A loop methionine, touched by several binder side chains at once, is the most distinctive residue of this site on a bacterial AraC effector-binding domain-containing protein. All structures and binding effects described here are computed; none is measured.

Target: MEIREVKEQRTLAMRFTTPVSKLSAIMGQHYGEIAAFMQQKGIPFAGAPFALYHNMDMEALDVEIGFPVQKAVEGDDRIQAGTLPGGRVLYTLYTGPYSEIEKPYGELMDYIQKHKLKTASVSYEYYLNDPATTPEKELRTEIYFPLED

Starting minibinder: RDRFLDGLPPEVREIVLEVFELVESGEDPAEVFEILRDKVREIRRENNGFDNPDYVFVVKFLYRFLAIASRDR

Computed backbone of the complex, before any changes:
């Protein structure tokens, strides 16, 4: 658990609204579409897939998912160029099953309140390895909470 | 309609409603976090909460909700 300075990261992504209960199914479908688009256009993947959460409304969660890219690229109506925010972030790496992902979030909240940190209104995750080919205990998830001063 | 709560296990729905009600009533998000953490620990100790990925993601987003809500306090 640490505070880092990160650079703004260019992305290709889809942005949509969903109840939290439907998020997992929608994400799998959309990541496949975005990956296929990038492969067809010859756009290199600059890192792991990400999810960026734009609001707090769990009934209408505003989600942006996609892949980092190295340079400015042109998307389409549904898969658009964007960014992940740069600046100071609270960061942690979680190794373990998605079925226990609330645990690092509890630790992040504990750290935020103890250090009196002020977060931005967005947060994001990277999924560093593929759940289809990785034992769940070895899954690596990065969690980022951008900070405000 | 917002059927999000109707699809949750009863114990998870109760936690969601309590967290939202406490924050809406003006309780300090840090105090609400302690309540949420105690409830989650109880659930993980007493039953098969691990078998419901929707429960885990709901709790994840409740912690995130409190973290972001605390920025205004």
């Amino acid at each position: 658990m640490e505070i880092r300075e990160v650079k703004e990261q260019r992305t290709l992504a889809m942005r949509f609204t969903t109840p939290v209960s439907k998020l997992s199914a929608i994400m799998g479908q959309h990541y496949g579409e975005i990956a296929a688009f990038m492969q067809q256009k010859g756009i290199p993947f600059a890192g792991a897939p990400f999810a960026l959460y734009h609001n707090m409304d769990m009934e209408a969660l505003d989600v942006e998912i996609g892949f980092p890219v190295q340079k400015a690229v042109e998307g389409d109506d549904r898969i658009q160029a964007g960014t992940l925010p740069g600046g100071r972030v609270l960061y942690t790496l979680y190794t373990g099953p998605y079925s226990e992902i609330e645990k690092p979030y509890g630790e992040l909240m504990d750290y935020i309140q103890k250090h009196k940190l002020k977060t931005a209104s967005v947060s994001y995750e990277y999924y560093l390895n593929d759940p289809a080919t990785t034992p769940e205990k070895e899954l690596r998830t990065e969690i980022y909470f951008p900070l405000e001063d | 309609r917002d059927r999000f709560l109707d699809g949750l296990p009863p114990e998870v729905r109760e936690i969601v409603l309590e967290v939202f009600e406490l924050v809406e009533s003006g309780e300090d998000p840090a105090e609400v976090f302690e309540i949420l953490r105690d409830k989650v620990r109880e659930i993980r100790r007493e039953n098969n909460g691990f078998d419901n990925p929707d429960y885990v993601f709901v709790v994840k987003f409740l912690y995130r909700f409190l973290a972001i809500a605390s920025r205004d306090r």

The binder's third helix runs between that methionine, target Met58, and a target helix bearing Glu102, Tyr105 and Met109. Each step alters the current lead, initially the starting design. Substituted residues are always the binder's, and the partners they touch are the target's.

Step 1. Binder Arg64 lies against target Tyr53, Tyr105 and Phe145 and makes hydrogen bonds there. Leu62 touches Met58, Ile68 touches Met56 and Ser121, and Phe50 has no steady partner. Would Phe50→Trp, Leu62→Phe, Arg64→Val and Ile68→Val compromise the binder's hold?

Result: Yes, severely, in the prediction. No reliable pose emerges. Valine may be too short to reach the aromatic pocket, though any of the substitutions could contribute.

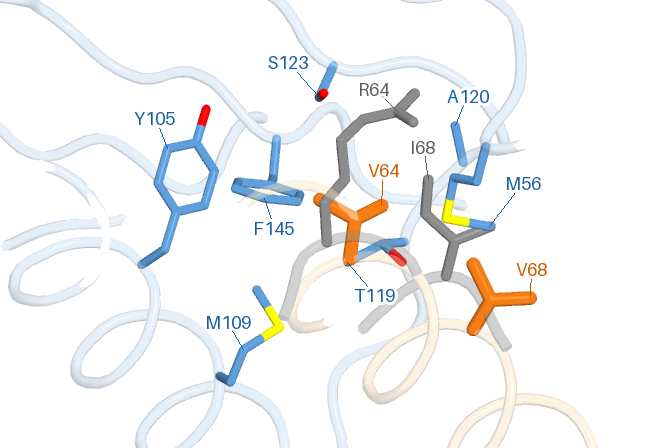
Arg64→Val and Ile68→Val near target Met56, Tyr105 and Phe145, with old side chains gray, new ones orange and target residues blue. Dashes in these pictures mark polar contacts in a single prediction; the text goes by what most predictions agree on, which may be fewer bonds.

Step 2. Binder Arg64 hydrogen-bonds to target Ser123 and the backbone of Tyr53 and Asn55, while Ser70 grazes Ile112. Is Arg64→Met with Ser70→Leu an upgrade?

Result: Yes, a predicted upgrade, and it becomes the current lead. Met64 gives up the hydrogen bonds but nestles among target Tyr53, Met56, Tyr105 and Phe145, and Leu70 meets Gln113. Methionine plausibly fills the pocket without burying a charge, although Leu70 may share the credit.

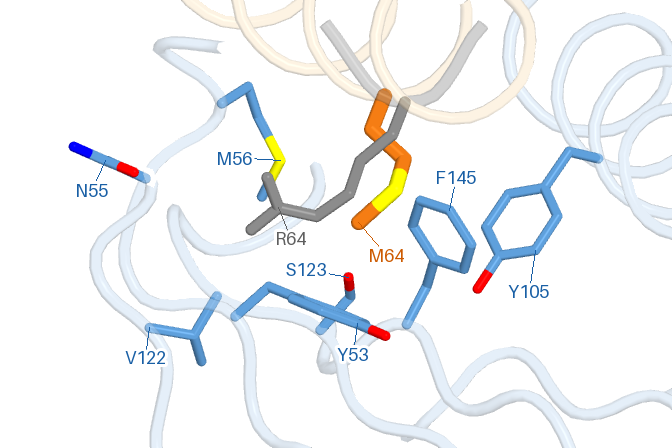
Arg64→Met among target Tyr53, Met56, Tyr105 and Phe145.

Step 3. Binder Glu34 hydrogen-bonds to target Gln113 near the like-charged Asp110. Phe57 touches Ile101, Val59 touches Glu102, and Leu66 brushes Met109. Can I order Glu34→Gln, Phe57→Tyr, Val59→Thr and Leu66→Phe without worrying about losing binding?

Result: No, predicted binding drops sharply. The binder cannot be placed with confidence, so contacts offer no explanation. New hydroxyls at 57 and 59 may be costly to bury.

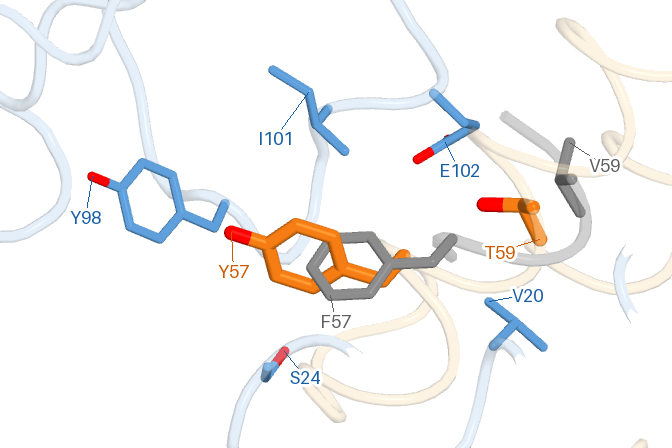
Phe57→Tyr and Val59→Thr, laid onto the earlier pose, near target Ile101 and Glu102.

Step 4. Binder Leu8 and Asn47 in loops, Arg41 in the second helix and Pro53 in the third all lack steady target contacts. What verdict describes the binding consequence of Leu8→Phe, Arg41→Ala, Asn47→Pro and Pro53→Ile?

Result: Improvement, as modelled, and all four join the current lead. Only Ile53 reaches the target, resting on Tyr98 and Ser99. Elsewhere, binder Arg3 gains a backbone hydrogen bond to Glu59, and Arg71 a hydrogen bond to Ser121. The added nonpolar contact is a likely contributor, but the other substitutions may help the fold.

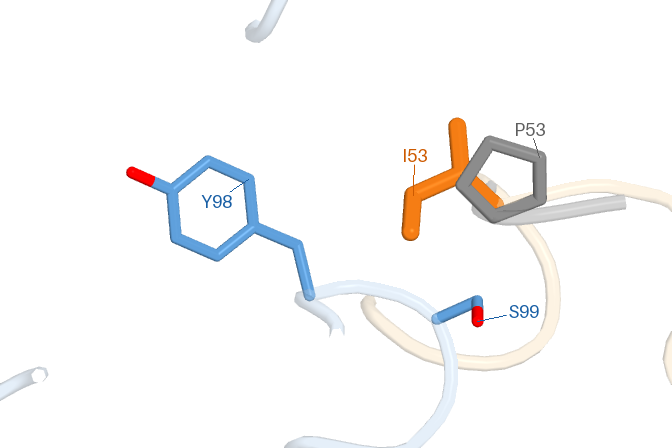
Pro53→Ile beside target Tyr98 and Ser99.

Step 5. Binder Gly7, in a loop, has no steady partner, and Asp54 rests on target Ser21. Would Gly7→Glu with Asp54→Arg make a stronger or weaker binder?

Result: Much weaker, by prediction. Glu7 hydrogen-bonds to Ser21 and Arg54 still touches it, but the hydrogen bonds gained in step 4 disappear. Aspartate often stabilizes the start of a helix, so reversing this charge may unsettle the third helix.

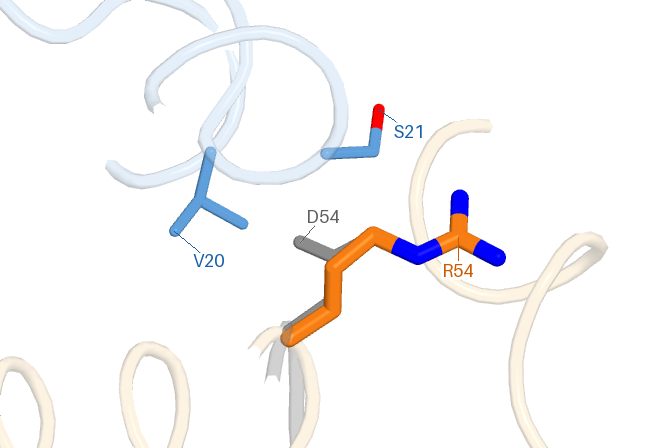
Asp54→Arg beside target Val20 and Ser21.

Step 6. Binder Arg44 forms a salt bridge with target Glu102 and a hydrogen bond to the Ser99 backbone, and Val56 touches both residues. Would Arg44→Glu with Val56→Ala compromise the hold?

Result: Yes, the hold is expected to loosen. Glu44 makes no lasting contact, and Ala56 keeps only Ser99. Both let go of target Glu102, which probably repels the new carboxylate.

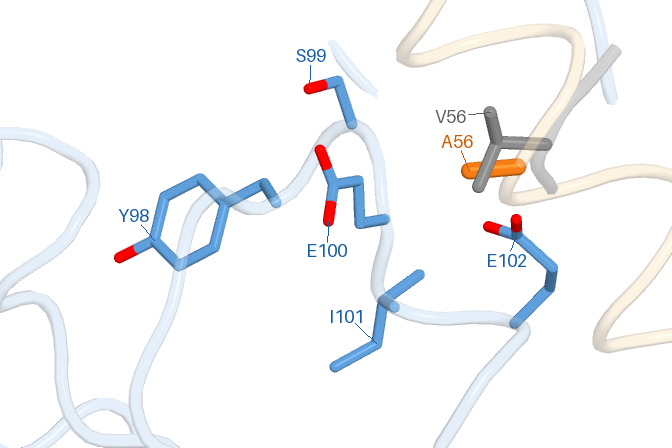
Val56→Ala near target Ser99 and Glu102.

Step 7. Binder Arg3 has its backbone bond to target Glu59, while Phe57, Leu62 and Ala67 touch Ile101, Met58 and Met109, respectively. Is the set Arg3→His, Phe57→Met, Leu62→Phe and Ala67→Asn an upgrade?

Result: No, a large predicted downgrade. His3 and Phe62 keep the same neighbors, and Asn67 adds a hydrogen bond to Thr119, but Met57 leaves Ile101 and only skims Val20. Losing that ring may cost more than the new bond returns.

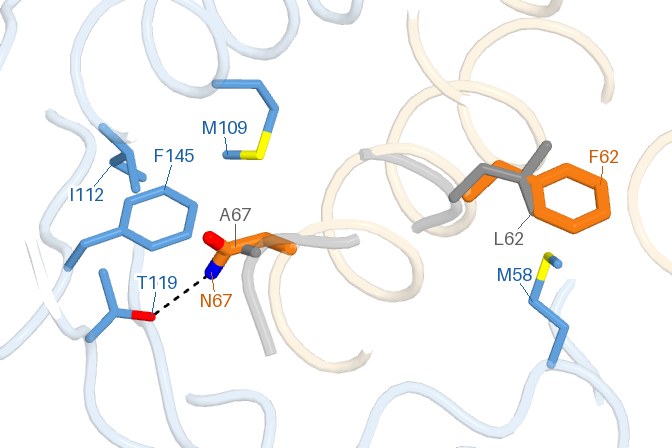
Ala67→Asn and Leu62→Phe near target Met58, Met109 and Thr119.

Step 8. Binder Phe4 covers target Val20, Met58 and Glu59, Ala30 grazes Gln113, Phe33 spans Gly106, Met109, Asp110 and Gln113, and Arg71 pairs with Glu148. Can I order Phe4→Lys, Ala30→Asn, Phe33→His and Arg71→Asn without losing binding?

Result: No, binding is predicted to drop. Asn30 and His33 hydrogen-bond to Gln113 and Asp110, respectively, but Lys4 hardly reaches the target and Asn71 loses the salt bridge. Exposed hydrogen bonds compete with water and probably cannot repay those losses.

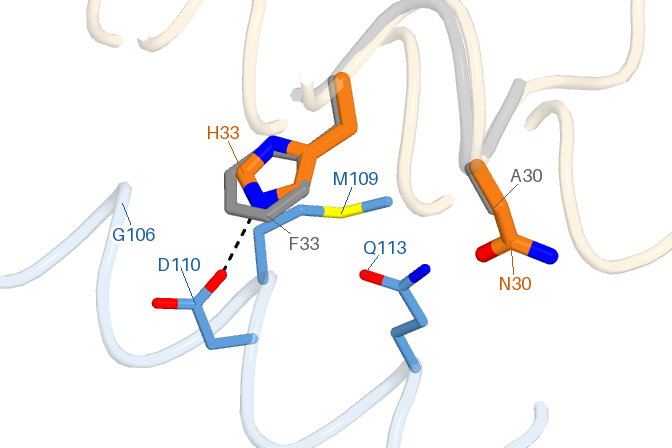
Phe33→His and Ala30→Asn facing target Met109, Asp110 and Gln113.

Step 9. Binder Lys60 lies on target Tyr105, hydrogen-bonds to Tyr53 and forms a salt bridge with Glu125, while Phe4 covers the Met58 patch. What verdict sums up Phe4→Trp with Lys60→Ile?

Result: Decline, as computed. Trp4 keeps the same partners. Ile60 touches Ile101, Glu102 and Tyr105 but cannot replace lysine's polar interactions, which seems the likelier cause.

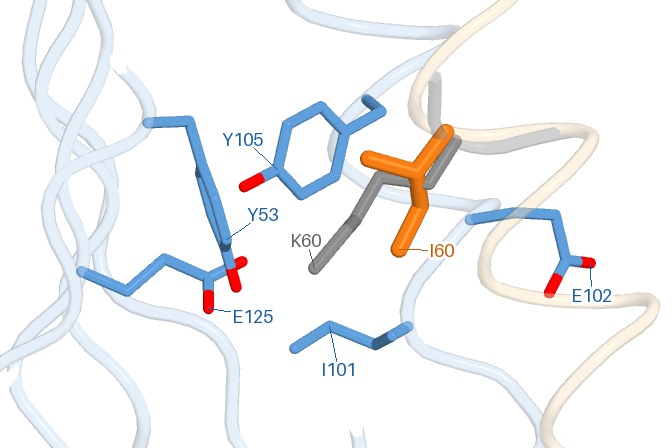
Lys60→Ile among target Tyr53, Tyr105 and Glu125.

Step 10. Binder Phe33 lies over target Met109, Arg44 pairs with Glu102, Phe57 touches Ile101, and Leu62 touches Met58. With Phe33→Tyr, Arg44→Lys, Phe57→Gln and Leu62→Glu, is the binder stronger or weaker?

Result: Far weaker in the prediction, with no trustworthy pose. Polar side chains at 57 and 62 probably suit their nonpolar partners poorly, though neither is tested alone.

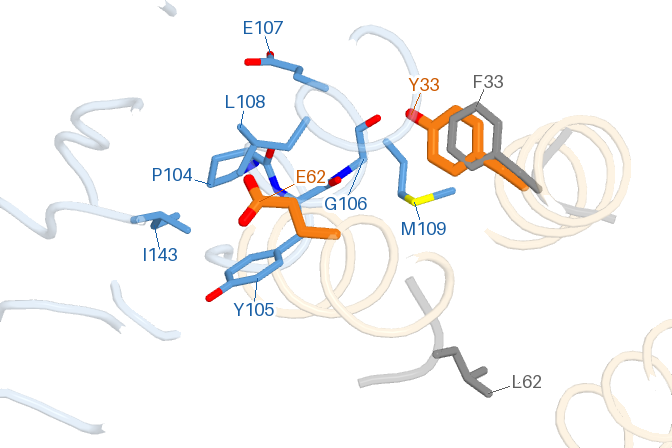
Phe33→Tyr and Leu62→Glu, laid onto the earlier pose, with target Tyr105, Gly106 and Met109.

Step 11. Binder Phe4 touches target Val20, Met58 and Glu59, Ala30 and Glu34 skim Gln113, and Phe65 skims Met56. Would Phe4→Ile, Ala30→Leu, Glu34→Ile and Phe65→Met compromise the hold?

Result: Yes, the modelled hold weakens. Leu30 settles on Gln113, Ile34 has no partner, and Met65 stays marginal. Ile4 misses Val20 and binder Phe33 loses Gln113, suggesting that reduced aromatic packing outweighs the gain.

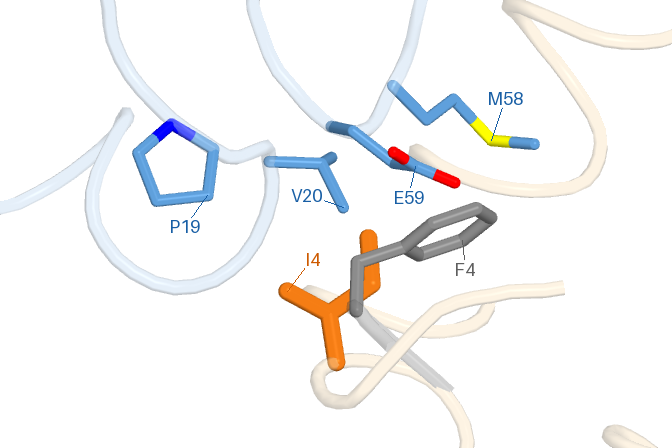
Phe4→Ile near target Val20, Met58 and Glu59.

Step 12. Binder Phe61 sits among target Val20, Leu23, Tyr53, Met56, Met58 and Leu61. Asp2 lies near Glu59, Asp54 on Ser21, and Phe57 on Ile101. Is the set Asp2→Glu, Asp54→Glu, Phe57→Gln and Phe61→Trp an upgrade?

Result: No, a predicted downgrade. Glu2 has no partner, and Glu54 and Gln57 make only glancing contacts. Trp61 loses Leu23 and binder Met64 loses Tyr53, so the larger ring may seat less deeply.

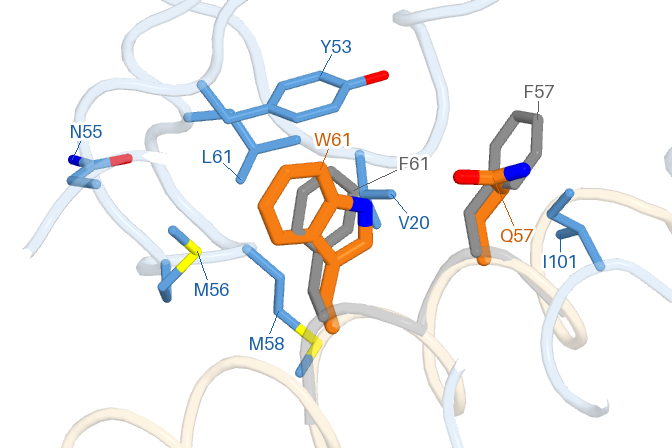
Phe61→Trp and Phe57→Gln near target Val20, Tyr53, Met58 and Ile101.

Step 13. Binder Arg44 engages target Ser99, Glu100 and Glu102, and Leu70 leans on Gln113. Can I order Arg44→Leu with Leu70→Met without worrying about binding?

Result: No, computed binding falls steeply, and the binder finds no dependable placement. Leucine can supply neither arginine's salt bridge nor its hydrogen bond, which probably matters more than the milder change at 70.

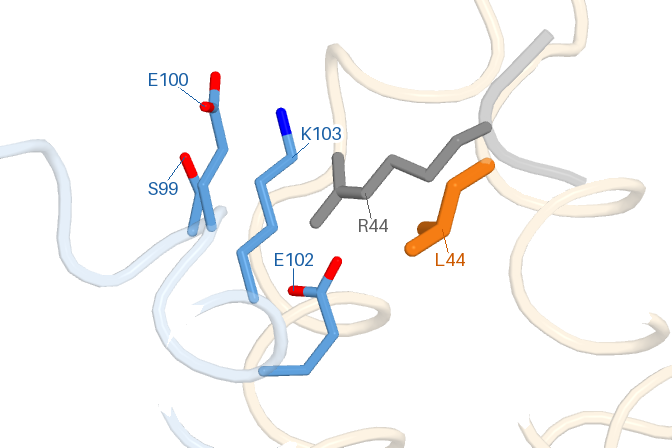
Arg44→Leu, laid onto the earlier pose, near target Ser99, Glu100 and Glu102.

Step 14. Early in the third helix, binder Asp54 touches target Ser21, and Val56 touches Ser99 and Glu102. Which verdict describes the effect of Asp54→Arg with Val56→Ala?

Result: Decline, predicted to be large. Arg54 only brushes Val20, and Ala56 loses Glu102. Both variants carrying Arg54 fare very poorly, which casts suspicion on the charge reversal without isolating it.

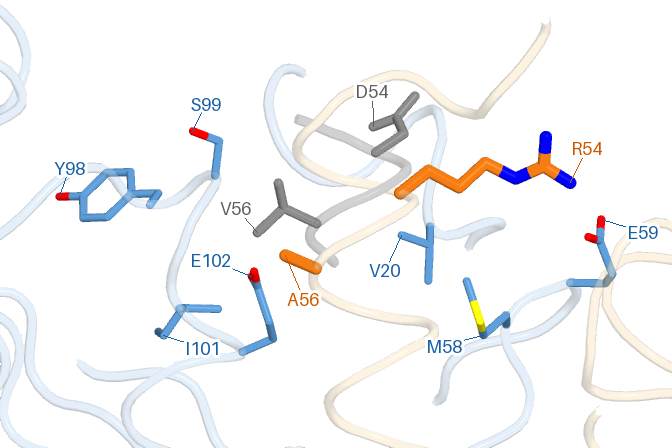
Val56→Ala and Asp54→Arg with target Val20, Ser99 and Glu102.

Step 15. Binder Asp2 and Arg3 sit by target Glu59, Val40 grazes Glu102, and Ile53 rests on Tyr98 and Ser99. Would Asp2→Leu, Arg3→Val, Val40→Met and Ile53→Lys give a stronger or weaker binder?

Result: Much weaker, as modelled. Leu2 skims Glu59 and Val3 keeps the backbone bond, but Met40 and Lys53 have no steady partners. Uncovering target Tyr98 is a plausible cause.

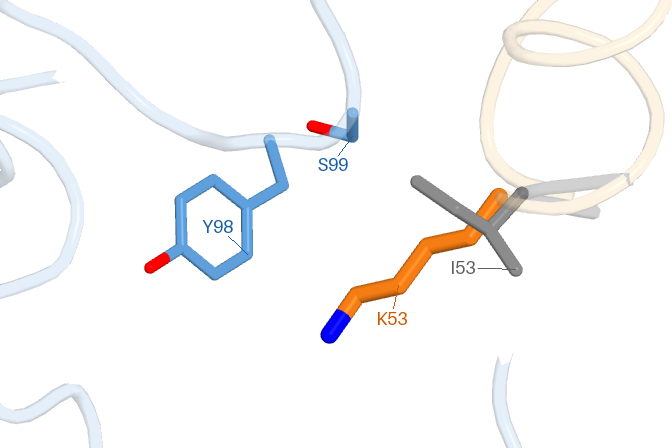
Ile53→Lys beside target Tyr98 and Ser99.

Step 16. Binder Phe33 lies along the target helix from Gly106 to Gln113, and Met64 fills the aromatic pocket. Would Phe33→His with Met64→Lys compromise the hold?

Result: Yes, a looser hold is predicted. His33 hydrogen-bonds to Asp110. Lys64 bonds to Ser123 and the backbone of Tyr53 and Ser121, but no longer packs against the aromatic rings. As in step 2, the pocket appears to value nonpolar packing over hydrogen bonds.

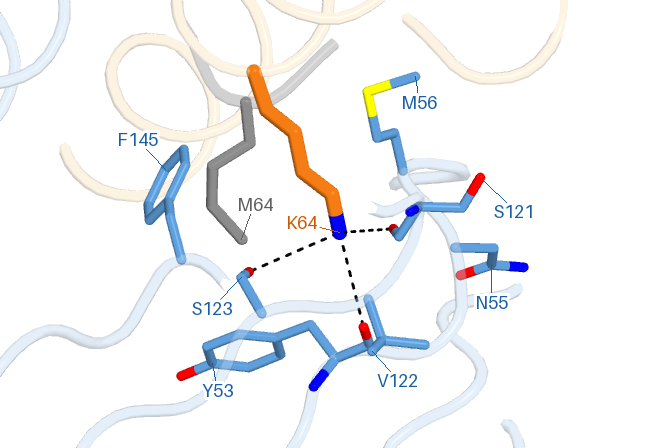
Met64→Lys among target Tyr53, Ser121, Ser123 and Phe145.

Step 17. Binder Ile53 touches target Tyr98 and Ser99, and Tyr63 lies across Glu102, Tyr105, Gly106 and Met109. Is Ile53→Leu with Tyr63→Trp an upgrade?

Result: No, a large computed downgrade. Leu53 loses Ser99, Trp63 loses Glu102, and binder Phe33 and Phe57 lift off Gly106 and Ile101. The bulkier ring may wedge the helices apart where the target's glycine allows close approach.

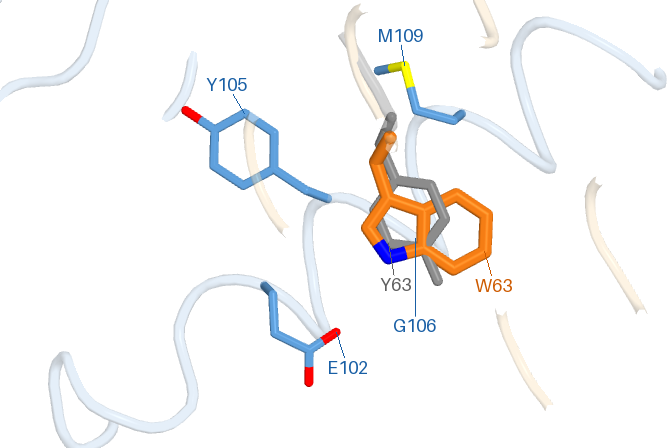
Tyr63→Trp against target Glu102, Tyr105, Gly106 and Met109.

Step 18. Binder Asp54 touches target Ser21, and Val58 touches Val20 and Met58. Can I order Asp54→Lys with Val58→Ala and expect to keep binding?

Result: No, predicted binding drops greatly. The pose shifts, with both new residues against target Met58 and binder Phe4 leaving that patch. A positive charge at 54 is again suspect, though alanine also removes packing.

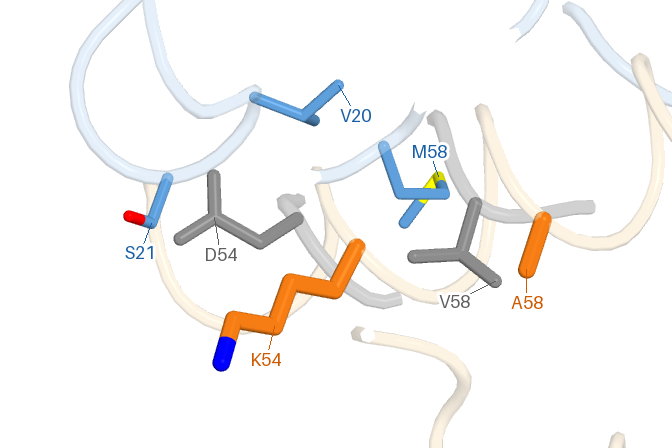
Asp54→Lys and Val58→Ala near target Val20, Ser21 and Met58.

Step 19. Binder Ile53 rests on target Tyr98 and Ser99, while Lys60 engages Tyr53, Tyr105 and Glu125. Would you call the variant with Ile53→His and Lys60→Tyr stronger or weaker?

Result: Far weaker, by prediction, with no convincing pose. Tyrosine cannot form the salt bridge and may crowd the site, and histidine may replace isoleucine poorly.

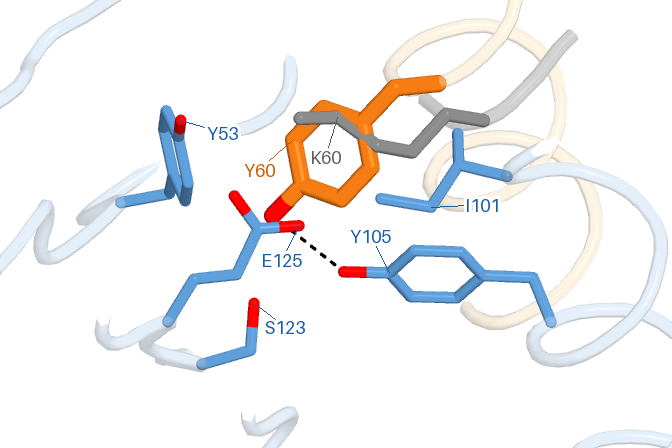
Lys60→Tyr, laid onto the earlier pose, near target Tyr53, Tyr105 and Glu125.

The best design overall is the current lead from step 4, whose interface is confidently predicted. It carries Leu8→Phe, Arg41→Ala, Asn47→Pro, Pro53→Ile, Arg64→Met and Ser70→Leu.

Final sequence: RDRFLDGFPPEVREIVLEVFELVESGEDPAEVFEILRDKVAEIRREPNGFDNIDYVFVVKFLYMFLAIALRDR

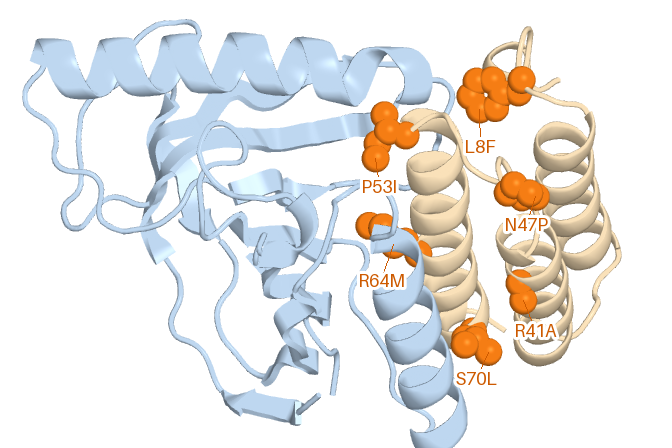
The final complex, with the target pale blue, the binder pale orange and side chains that differ from the start as orange spheres.

The predictions favor a closely fitted nonpolar face on the binder's third helix: Met64 in the target's aromatic pocket, Phe61, Val58 and Leu62 around target Met58, Phe57 on Ile101, Tyr63 over Gly106, and Ile53 on Tyr98. Binder Phe4 and Phe33 extend this surface on either side. Around it, they favor long, positive side chains that reach target carboxylates, with Arg44 meeting Glu102, Lys60 meeting Glu125 and Arg71 meeting Glu148.

Because the substitutions come in groups, advice on any one position is an inference. On the binder, the predictions favor keeping aspartate at 54 and the salt bridges intact, and avoiding a positive charge at 53 or 54, a short or charged side chain at 64, polar replacements at 57, and tryptophan at 61 or 63.